Tuning a nanobody against a HEPN domain-containing protein

Target, a HEPN domain-containing protein from Eubacteriales: MNFDQIYYASGQHKEHFLALVNTKKSNESGYYSAYYILTSSKEIWSLAKKHTQLEEIDFDKILGHGLVSSYKSLVLLAQHLFMASDCFDLDRALESWDQPSYSVALQAIKLRWSLSRDSSEDF

Starting nanobody, numbered sequentially rather than by an antibody scheme: QVQLQESGGGLEQPGGSLRLSCATSGVLHSLRAVGWYRQAPGKQRELVATFNSGGRIKYADFVEGRFTISRDNAKNTVYLQMNGLRPEDTAVYYCHALRYIARRNEFVDYWGQGTQVTVSS

Co-folded model of the target and the binder:
Amino acid sequence: MNFDQIYYASGQHKEHFLALVNTKKSNESGYYSAYYILTSSKEIWSLAKKHTQLEEIDFDKILGHGLVSSYKSLVLLAQHLFMASDCFDLDRALESWDQPSYSVALQAIKLRWSLSRDSSEDF
Amino acid sequence: QVQLQESGGGLEQPGGSLRLSCATSGVLHSLRAVGWYRQAPGKQRELVATFNSGGRIKYADFVEGRFTISRDNAKNTVYLQMNGLRPEDTAVYYCHALRYIARRNEFVDYWGQGTQVTVSS
């Protein structure tokens, strides 16, 4: 996956995401989709960054900060993509997301799907 | 790999109480589910109580408000407070964790060794 050629909501989104990817030793594709969402806005990242370290993501603490509906739905999507949680509600998310948030969600799903297909058994 | 270690089982009288502990080697908040099952002699293993990833709790109907599941994320430990014990609660109690492996789209179950709970009479 070429992380330079995917959608980013902002230059800061790209900068923070790549910093995590370059310093992280991931053993699961769910980390990349979660990192992508959690860095996608200043509002989310300012709450999430202290709970996203040492290959751990504490979604309970991030969600405990009282995010507005659209950001909460993005974080719930990240949790779902990471660990198959049952807290994400697509209908509520679609009702709350503006265009940038929707674009972030779609790209995170694409990342999760693409990275789960990458294996050492491909050519 | 998630390793699970139960403790706190033992012998108790009807109406008594026990507190079971399950120490996990994994980070609790990264698990899809964590909780307790039990197996009495000659019976199938059955759910007692579980946390899911959203913090939602489910109890089996036979619990009838007598047991309370809780967790301490700092200690990566799950507890089962068992009150109002009855002879039919006699069983081996197992800690269980469910992990989702995103790369393989697989759910993996992990089980502890079990702790015996015996309610006399």
């Amino acid at each position: 996956m070429n992380f330079d050629q995917i959608y980013y909501a902002s230059g800061q989104h790209k900068e923070h995401f790549l910093a995590l990817v370059n310093t992280k030793k991931s053993n699961e594709s769910g980390y990349y989709s979660a990192y992508y969402i959690l860095t996608s806005s200043k509002e989310i990242w300012s709450l999430a960054k202290k709970h996203t370290q040492l290959e751990e993501i504490d979604f309970d603490k991030i969600l405990g900060h009282g995010l507005v509906s659209s950001y909460k739905s993005l974080v719930l999507l990240a949790q779902h993509l990471f660990m198959a949680s049952d807290c994400f509600d697509l209908d509520r998310a679609l009702e709350s997301w503006d265009q940038p948030s929707y674009s972030v969600a779609l790209q995170a799903i694409k990342l999760r799907w693409s990275l789960s297909r990458d294996s050492s058994e491909d050519f | 790999q998630v390793q699970l270690q139960e403790s706190g089982g033992g012998l108790e009288q009807p109406g008594g109480s026990l507190r079971l502990s399950c120490a996990t080697s994994g980070v609790l908040h990264s698990l899809r589910a964590v909780g307790w099952y039990r197996q009495a002699p000659g019976k199938q293993r059955e759910l007692v109580a579980t946390f899911n990833s959203g913090g939602r709790i489910k109890y089996a109907d036979f619990v009838e408000g007598r047991f309370t599941i809780s967790r301490d994320n700092a200690k990566n430990t799950v507890y089962l407070q068992m009150n109002g014990l009855r002879p039919e609660d006699t069983a081996v109690y197992y800690c269980h964790a469910l992990r989702y492996i995103a790369r393989r789209n697989e759910f993996v179950d992990y089980w502890g060794q079990g702790t015996q709970v015996t309610v006399s009479s």

All structures and binding outcomes here are computational predictions, and none has been measured.

1. The first variant pairs H29D in CDR1 with N52Y in CDR2. The starting nanobody, our first reference, has no reliable pose, so neither original residue has a known partner. The variant comes out behind in the prediction. Its placement is just as uncertain, leaving no contacts to explain the result.

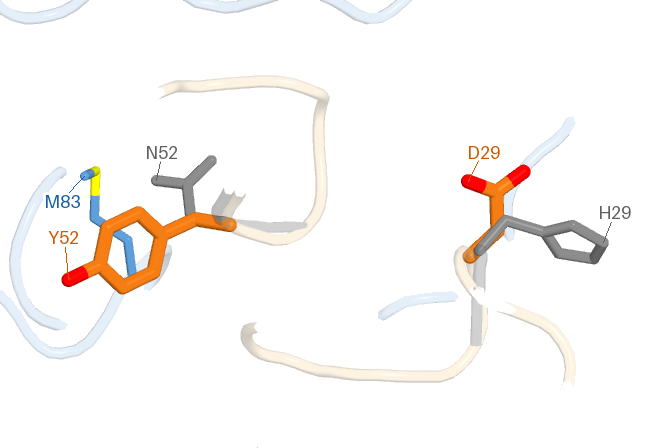
H29D/N52Y near target M83, with the old binder laid onto the new pose, old side chains in gray, new ones in orange and target residues in blue. These views use one predicted model apiece and draw its polar contacts as dashes; the text counts only contacts that most of the models share.

2. S30M replaces a small polar CDR1 residue, also without known partners, with a long hydrophobic one. This variant is expected to be a stronger binder and becomes the reference. The model now settles on a pose, with M30 lying against target E56 and F82. Methionine's flexible, nonpolar chain probably provides an anchor that serine is too short to offer.

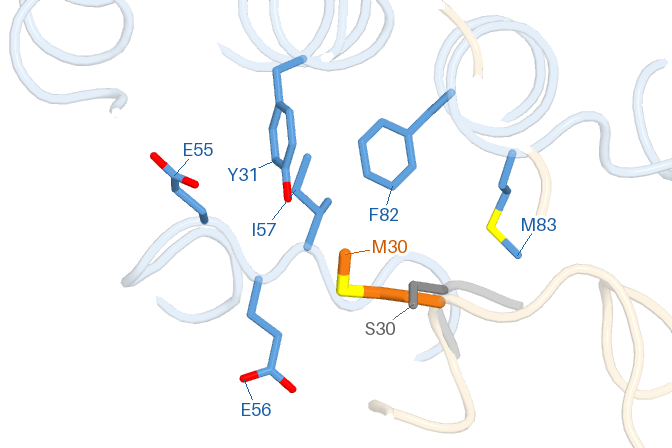
S30M with target Y31, E55, E56, I57, F82 and M83.

3. R32V alters a CDR1 arginine that rests on target A84, hydrogen-bonds to its backbone and forms a salt bridge with target D86. The variant scores far below the reference. It no longer docks convincingly, which suggests that arginine's reach and its hydrogen-bonding guanidinium group help hold the nanobody on this loop.

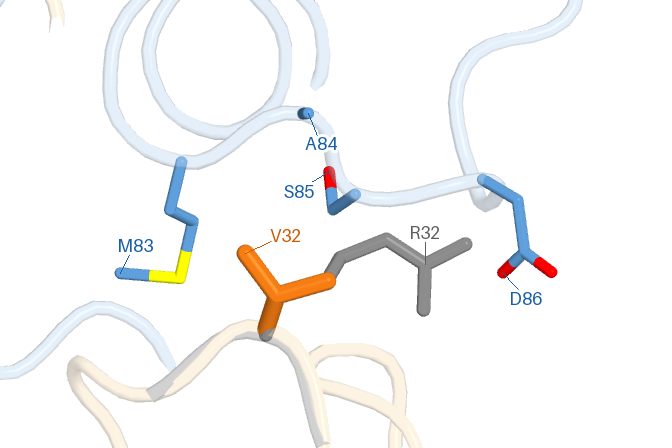
R32V beside target M83, A84, S85 and D86.

4. In V27N/R56Y, the CDR1 valine being replaced touches target E56, while the CDR2 arginine makes a salt bridge to target D86. A weaker binder is expected. Binder N27 hydrogen-bonds to target E56, but Y56 finds no lasting partner, and binder A102 loses its backbone bond to target S116. The missing charge pair is a plausible cause, though the two substitutions cannot be separated.

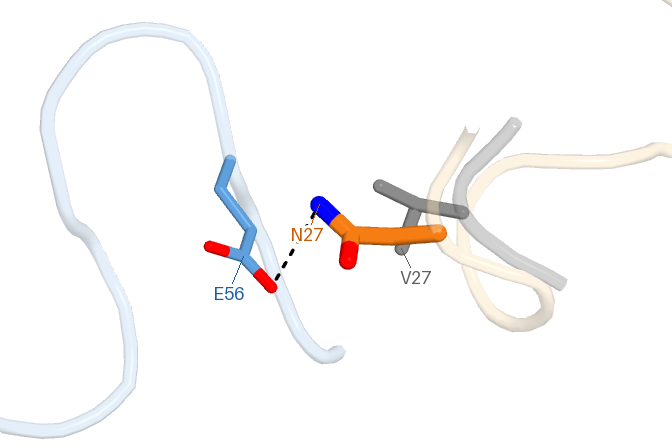
V27N and target E56.

5. R32N/A102Q changes the arginine that holds target A84 and D86, along with a CDR3 alanine. That alanine sits against target R112 and hydrogen-bonds through its backbone to target E28 and S116. The pair comes out behind in the prediction, and the pose becomes unreliable. Asparagine may be too short to stand in for arginine, or glutamine may crowd a close fit.

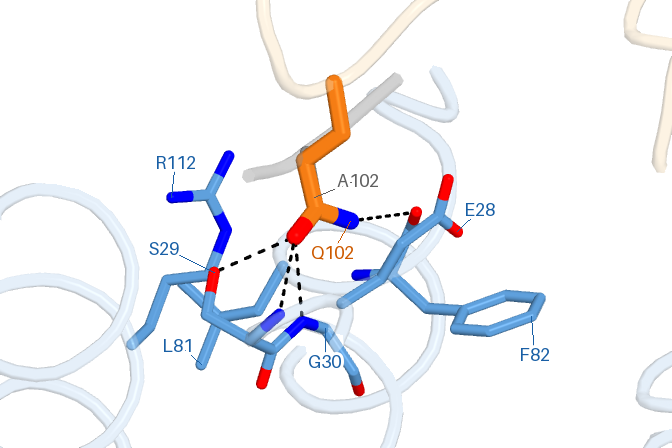
A102Q among target E28, S29, G30, L81, F82 and R112.

6. F107Y adds a hydroxyl to a CDR3 ring that leans on target A84. It scores below the reference. Tyrosine keeps that contact, but the backbone bond from binder A102 to target S116 disappears. The hydroxyl gains no hydrogen bond to the target and may nudge CDR3 out of position.

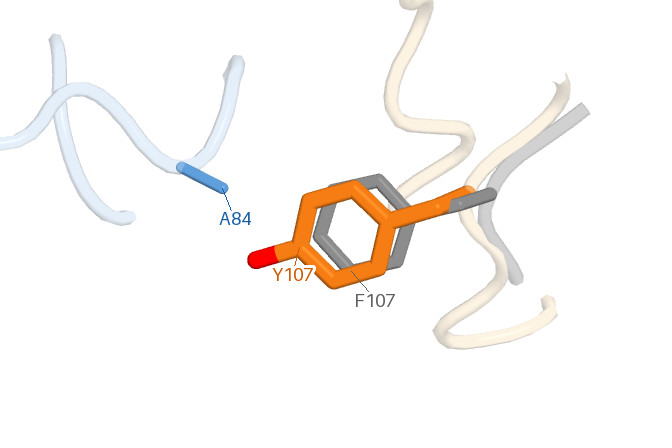
F107Y next to target A84.

7. R103Q removes a charge from CDR3. The arginine lies along target E28, S119 and E121, and its backbone hydrogen-bonds to target E28 and S29. The prediction is essentially level, so the reference stays. Glutamine only grazes target N27, E28, S29, S116 and S119, and binder A102 loses its backbone bond to target E28. The contacts do not explain why these losses cost so little.

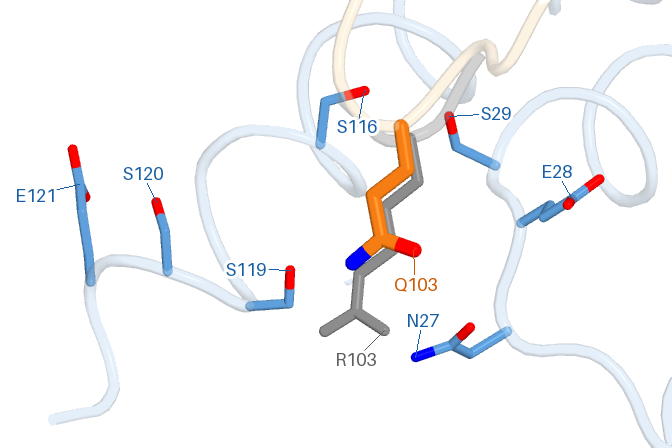
R103Q with target N27, E28, S29, S116, S119, S120 and E121.

8. S53V puts a branched, nonpolar side chain in place of a CDR2 serine that touches target S85. The variant comes out ahead in the prediction and is carried forward with M30. Valine keeps the S85 contact and also reaches Q79 and M83 on a target helix. The fuller packing seems to outweigh the loss of the salt bridge between binder R32 and target D86.

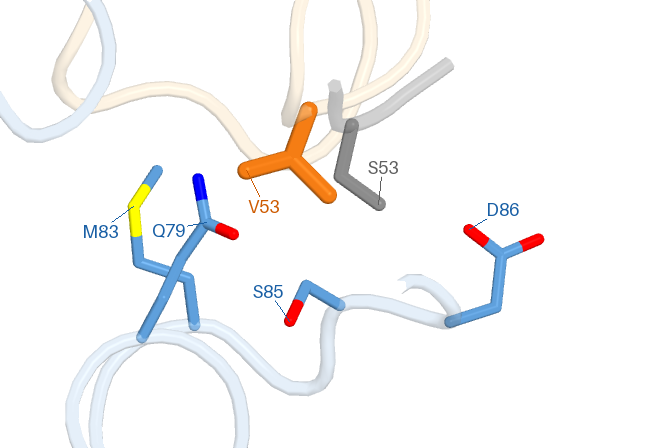
S53V with target Q79, M83, S85 and D86.

9. V27Y/A102W introduces two large aromatics. The valine contacts target E56, and the alanine rests on target R112, with backbone bonds to target E28, R112 and S116. This variant is expected to be a weaker binder. Y27 still meets target E56, which binder H29 now also touches and hydrogen-bonds to. W102 spreads over target S29, G30, R112, L115 and S116, but the backbone bonds at that position vanish. Binder R103 also loses its backbone bond to target E28, and binder Y100 leaves target F82. The added bulk may displace CDR3, though neither substitution is tested alone.

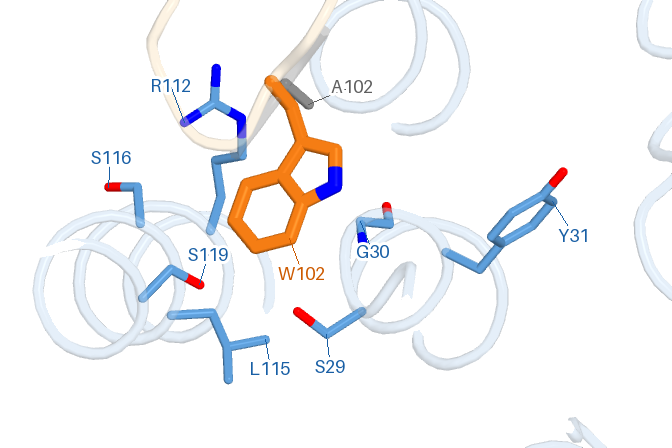
A102W among target S29, G30, Y31, R112, L115, S116 and S119.

10. R104K exchanges one positive residue for another in CDR3, where the arginine just brushes target D122. The variant scores about the same as the reference and is not kept. Lysine makes no persistent contact with the target, consistent with a peripheral position that contributes little.

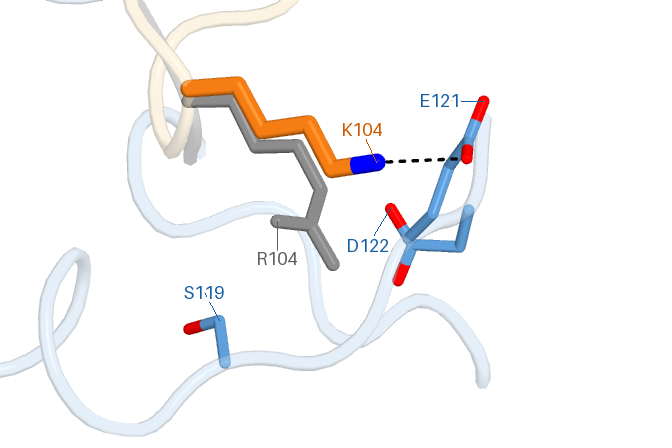
R104K near target S119, E121 and D122.

11. H29F swaps a CDR1 histidine, which lies against target D58, for phenylalanine. It scores above the reference and takes its place, retaining M30 and V53. The new ring covers target E56, I57 and D58. Although this loop is acidic, its isoleucine and the carbon portions of its neighbors probably offer a good surface for a larger, nonpolar ring.

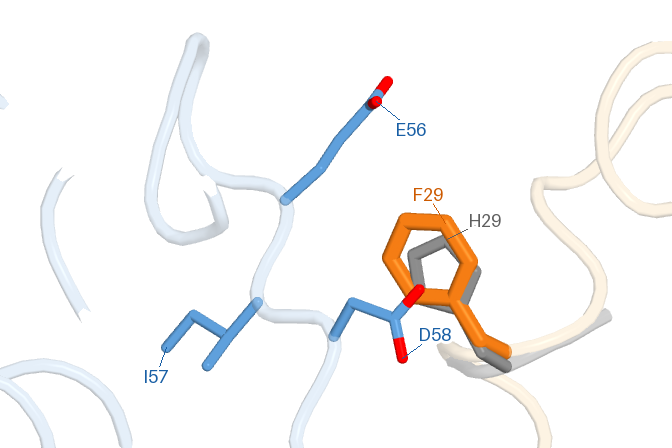
H29F beside target E56, I57 and D58.

12. V53T/Y100F adds a hydroxyl in CDR2 and removes one in CDR3. The valine touches target Q79, M83 and S85, while the tyrosine contacts target F82, M83 and A84 and hydrogen-bonds to target R112. The prediction puts the variant ahead, and both substitutions enter the reference. T53 stays on target S85 and hydrogen-bonds to target D86, while F100 nestles against target M83, A84 and R112. Binder R32 regains its salt bridge to D86, and the backbones of binder A102 and R103 bond to target S116 and S29, respectively. Binder M30 gives up a contact with target I57, and A102 its backbone bond to target R112. A richer polar network around D86 may explain the gain, but the credit belongs to the pair.

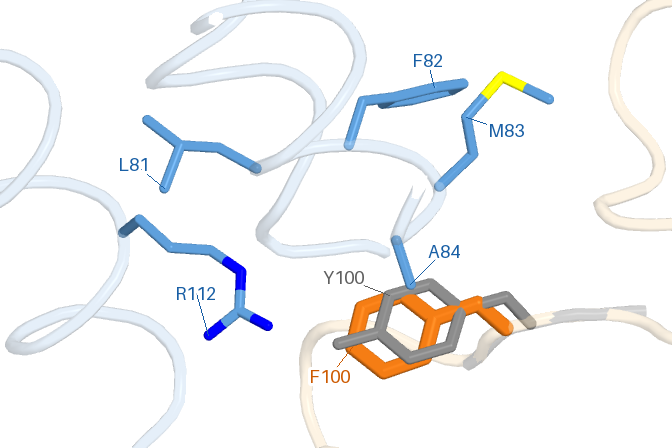
Y100F with target L81, F82, M83, A84 and R112.

13. F29H returns histidine to the CDR1 position where phenylalanine spans target E56, I57 and D58. A much weaker binder is expected. Histidine reaches only D58. Together with variant 11, this reversal suggests that broad, nonpolar coverage of the loop matters.

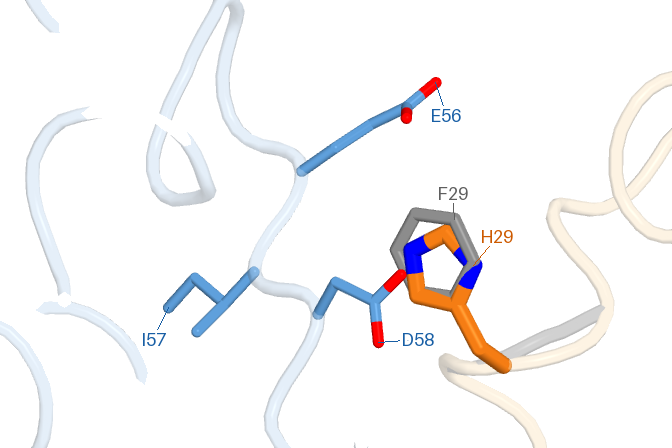
F29H beside target E56, I57 and D58.

14. M30Y/G54A enlarges two residues: the CDR1 methionine touching target E56 and F82, and a CDR2 glycine whose backbone hydrogen-bonds to target D60. The variant comes out far behind in the prediction, and no dependable pose remains. A rigid ring may not fit where methionine does, or alanine may disturb a backbone shape that glycine allows. Either or both could be responsible.

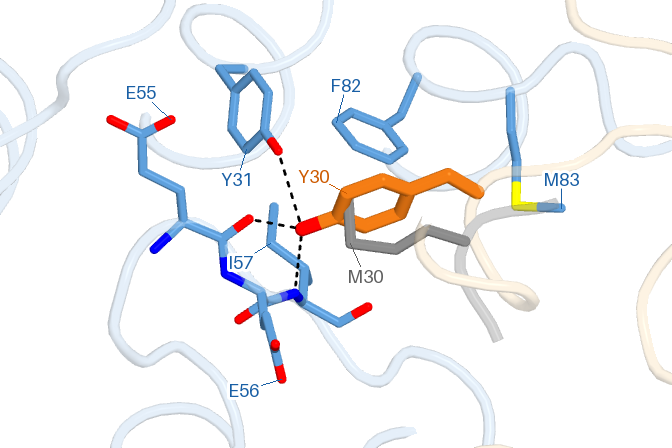
M30Y with target Y31, E55, E56, I57, F82 and M83.

15. R32K/N105W replaces the CDR1 arginine bonded to target D86 and the A84 backbone, and a CDR3 asparagine that hydrogen-bonds to target R112. It scores below the reference. K32 merely rests on target A84, and W105 lies against target R112 without the hydrogen bond. Binder F100 and A102 stop packing against R112. There are gains too: F100 reaches target F82, T53 bonds to the backbone of target D86, and the A102 backbone bonds to R112. These apparently fail to compensate. Lysine keeps the charge without reproducing arginine's bonds, but the tryptophan may share the blame.

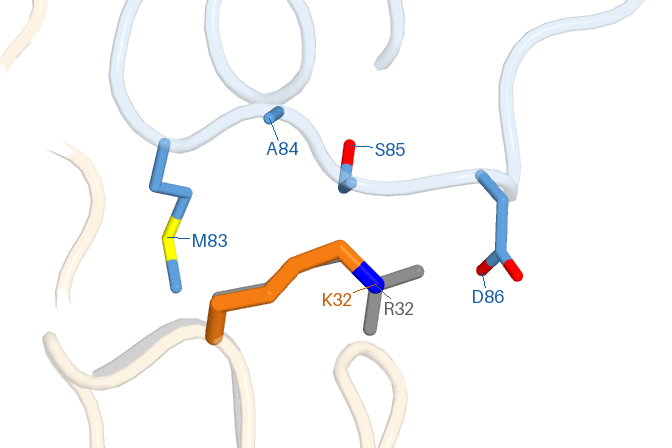
R32K beside target M83, A84, S85 and D86.

The best design overall is variant 12, which differs from the start by H29F/S30M/S53T/Y100F. It has a confidently modelled interface and is expected to be a far stronger binder than the starting nanobody.

Final sequence: QVQLQESGGGLEQPGGSLRLSCATSGVLFMLRAVGWYRQAPGKQRELVATFNTGGRIKYADFVEGRFTISRDNAKNTVYLQMNGLRPEDTAVYYCHALRFIARRNEFVDYWGQGTQVTVSS

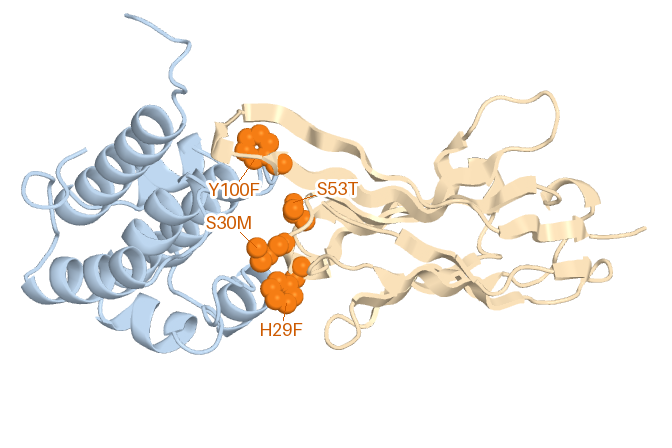
The final complex, with the target in pale blue, the binder in pale orange and side chains that differ from the start as orange spheres.

Against this target, the predictions favor nonpolar CDR1 side chains over the E56–D58 loop and nearby F82. Phenylalanine at binder position 29 and methionine at 30 each have support from single substitutions, with binder V27 adding contact to target E56.

Around target A84–D86, they favor arginine at binder position 32 and a small branched residue at 53, where threonine can also hydrogen-bond to D86. Binder R56 adds a salt bridge to D86. Target D60 is held by the backbone of binder G54 and by a salt bridge from framework R71, a position no variant tests.

In CDR3, the favored design places phenylalanines at 100 and 107 against target A84, with F100 also covering target M83 and R112. A small A102 and a polar N105 meet target R112, while the backbone at binder positions 102 and 103 bonds to target E28, S29 and S116. The side chains at 103 and 104 tolerate the changes tried.

The predictions argue against replacing binder R32, restoring histidine at 29 or adding a hydroxyl at 107. Extra bulk at binder positions 54, 102 or 105, tyrosine at 30 and replacement of V27 or R56 also look unfavorable, although that evidence comes only from paired substitutions.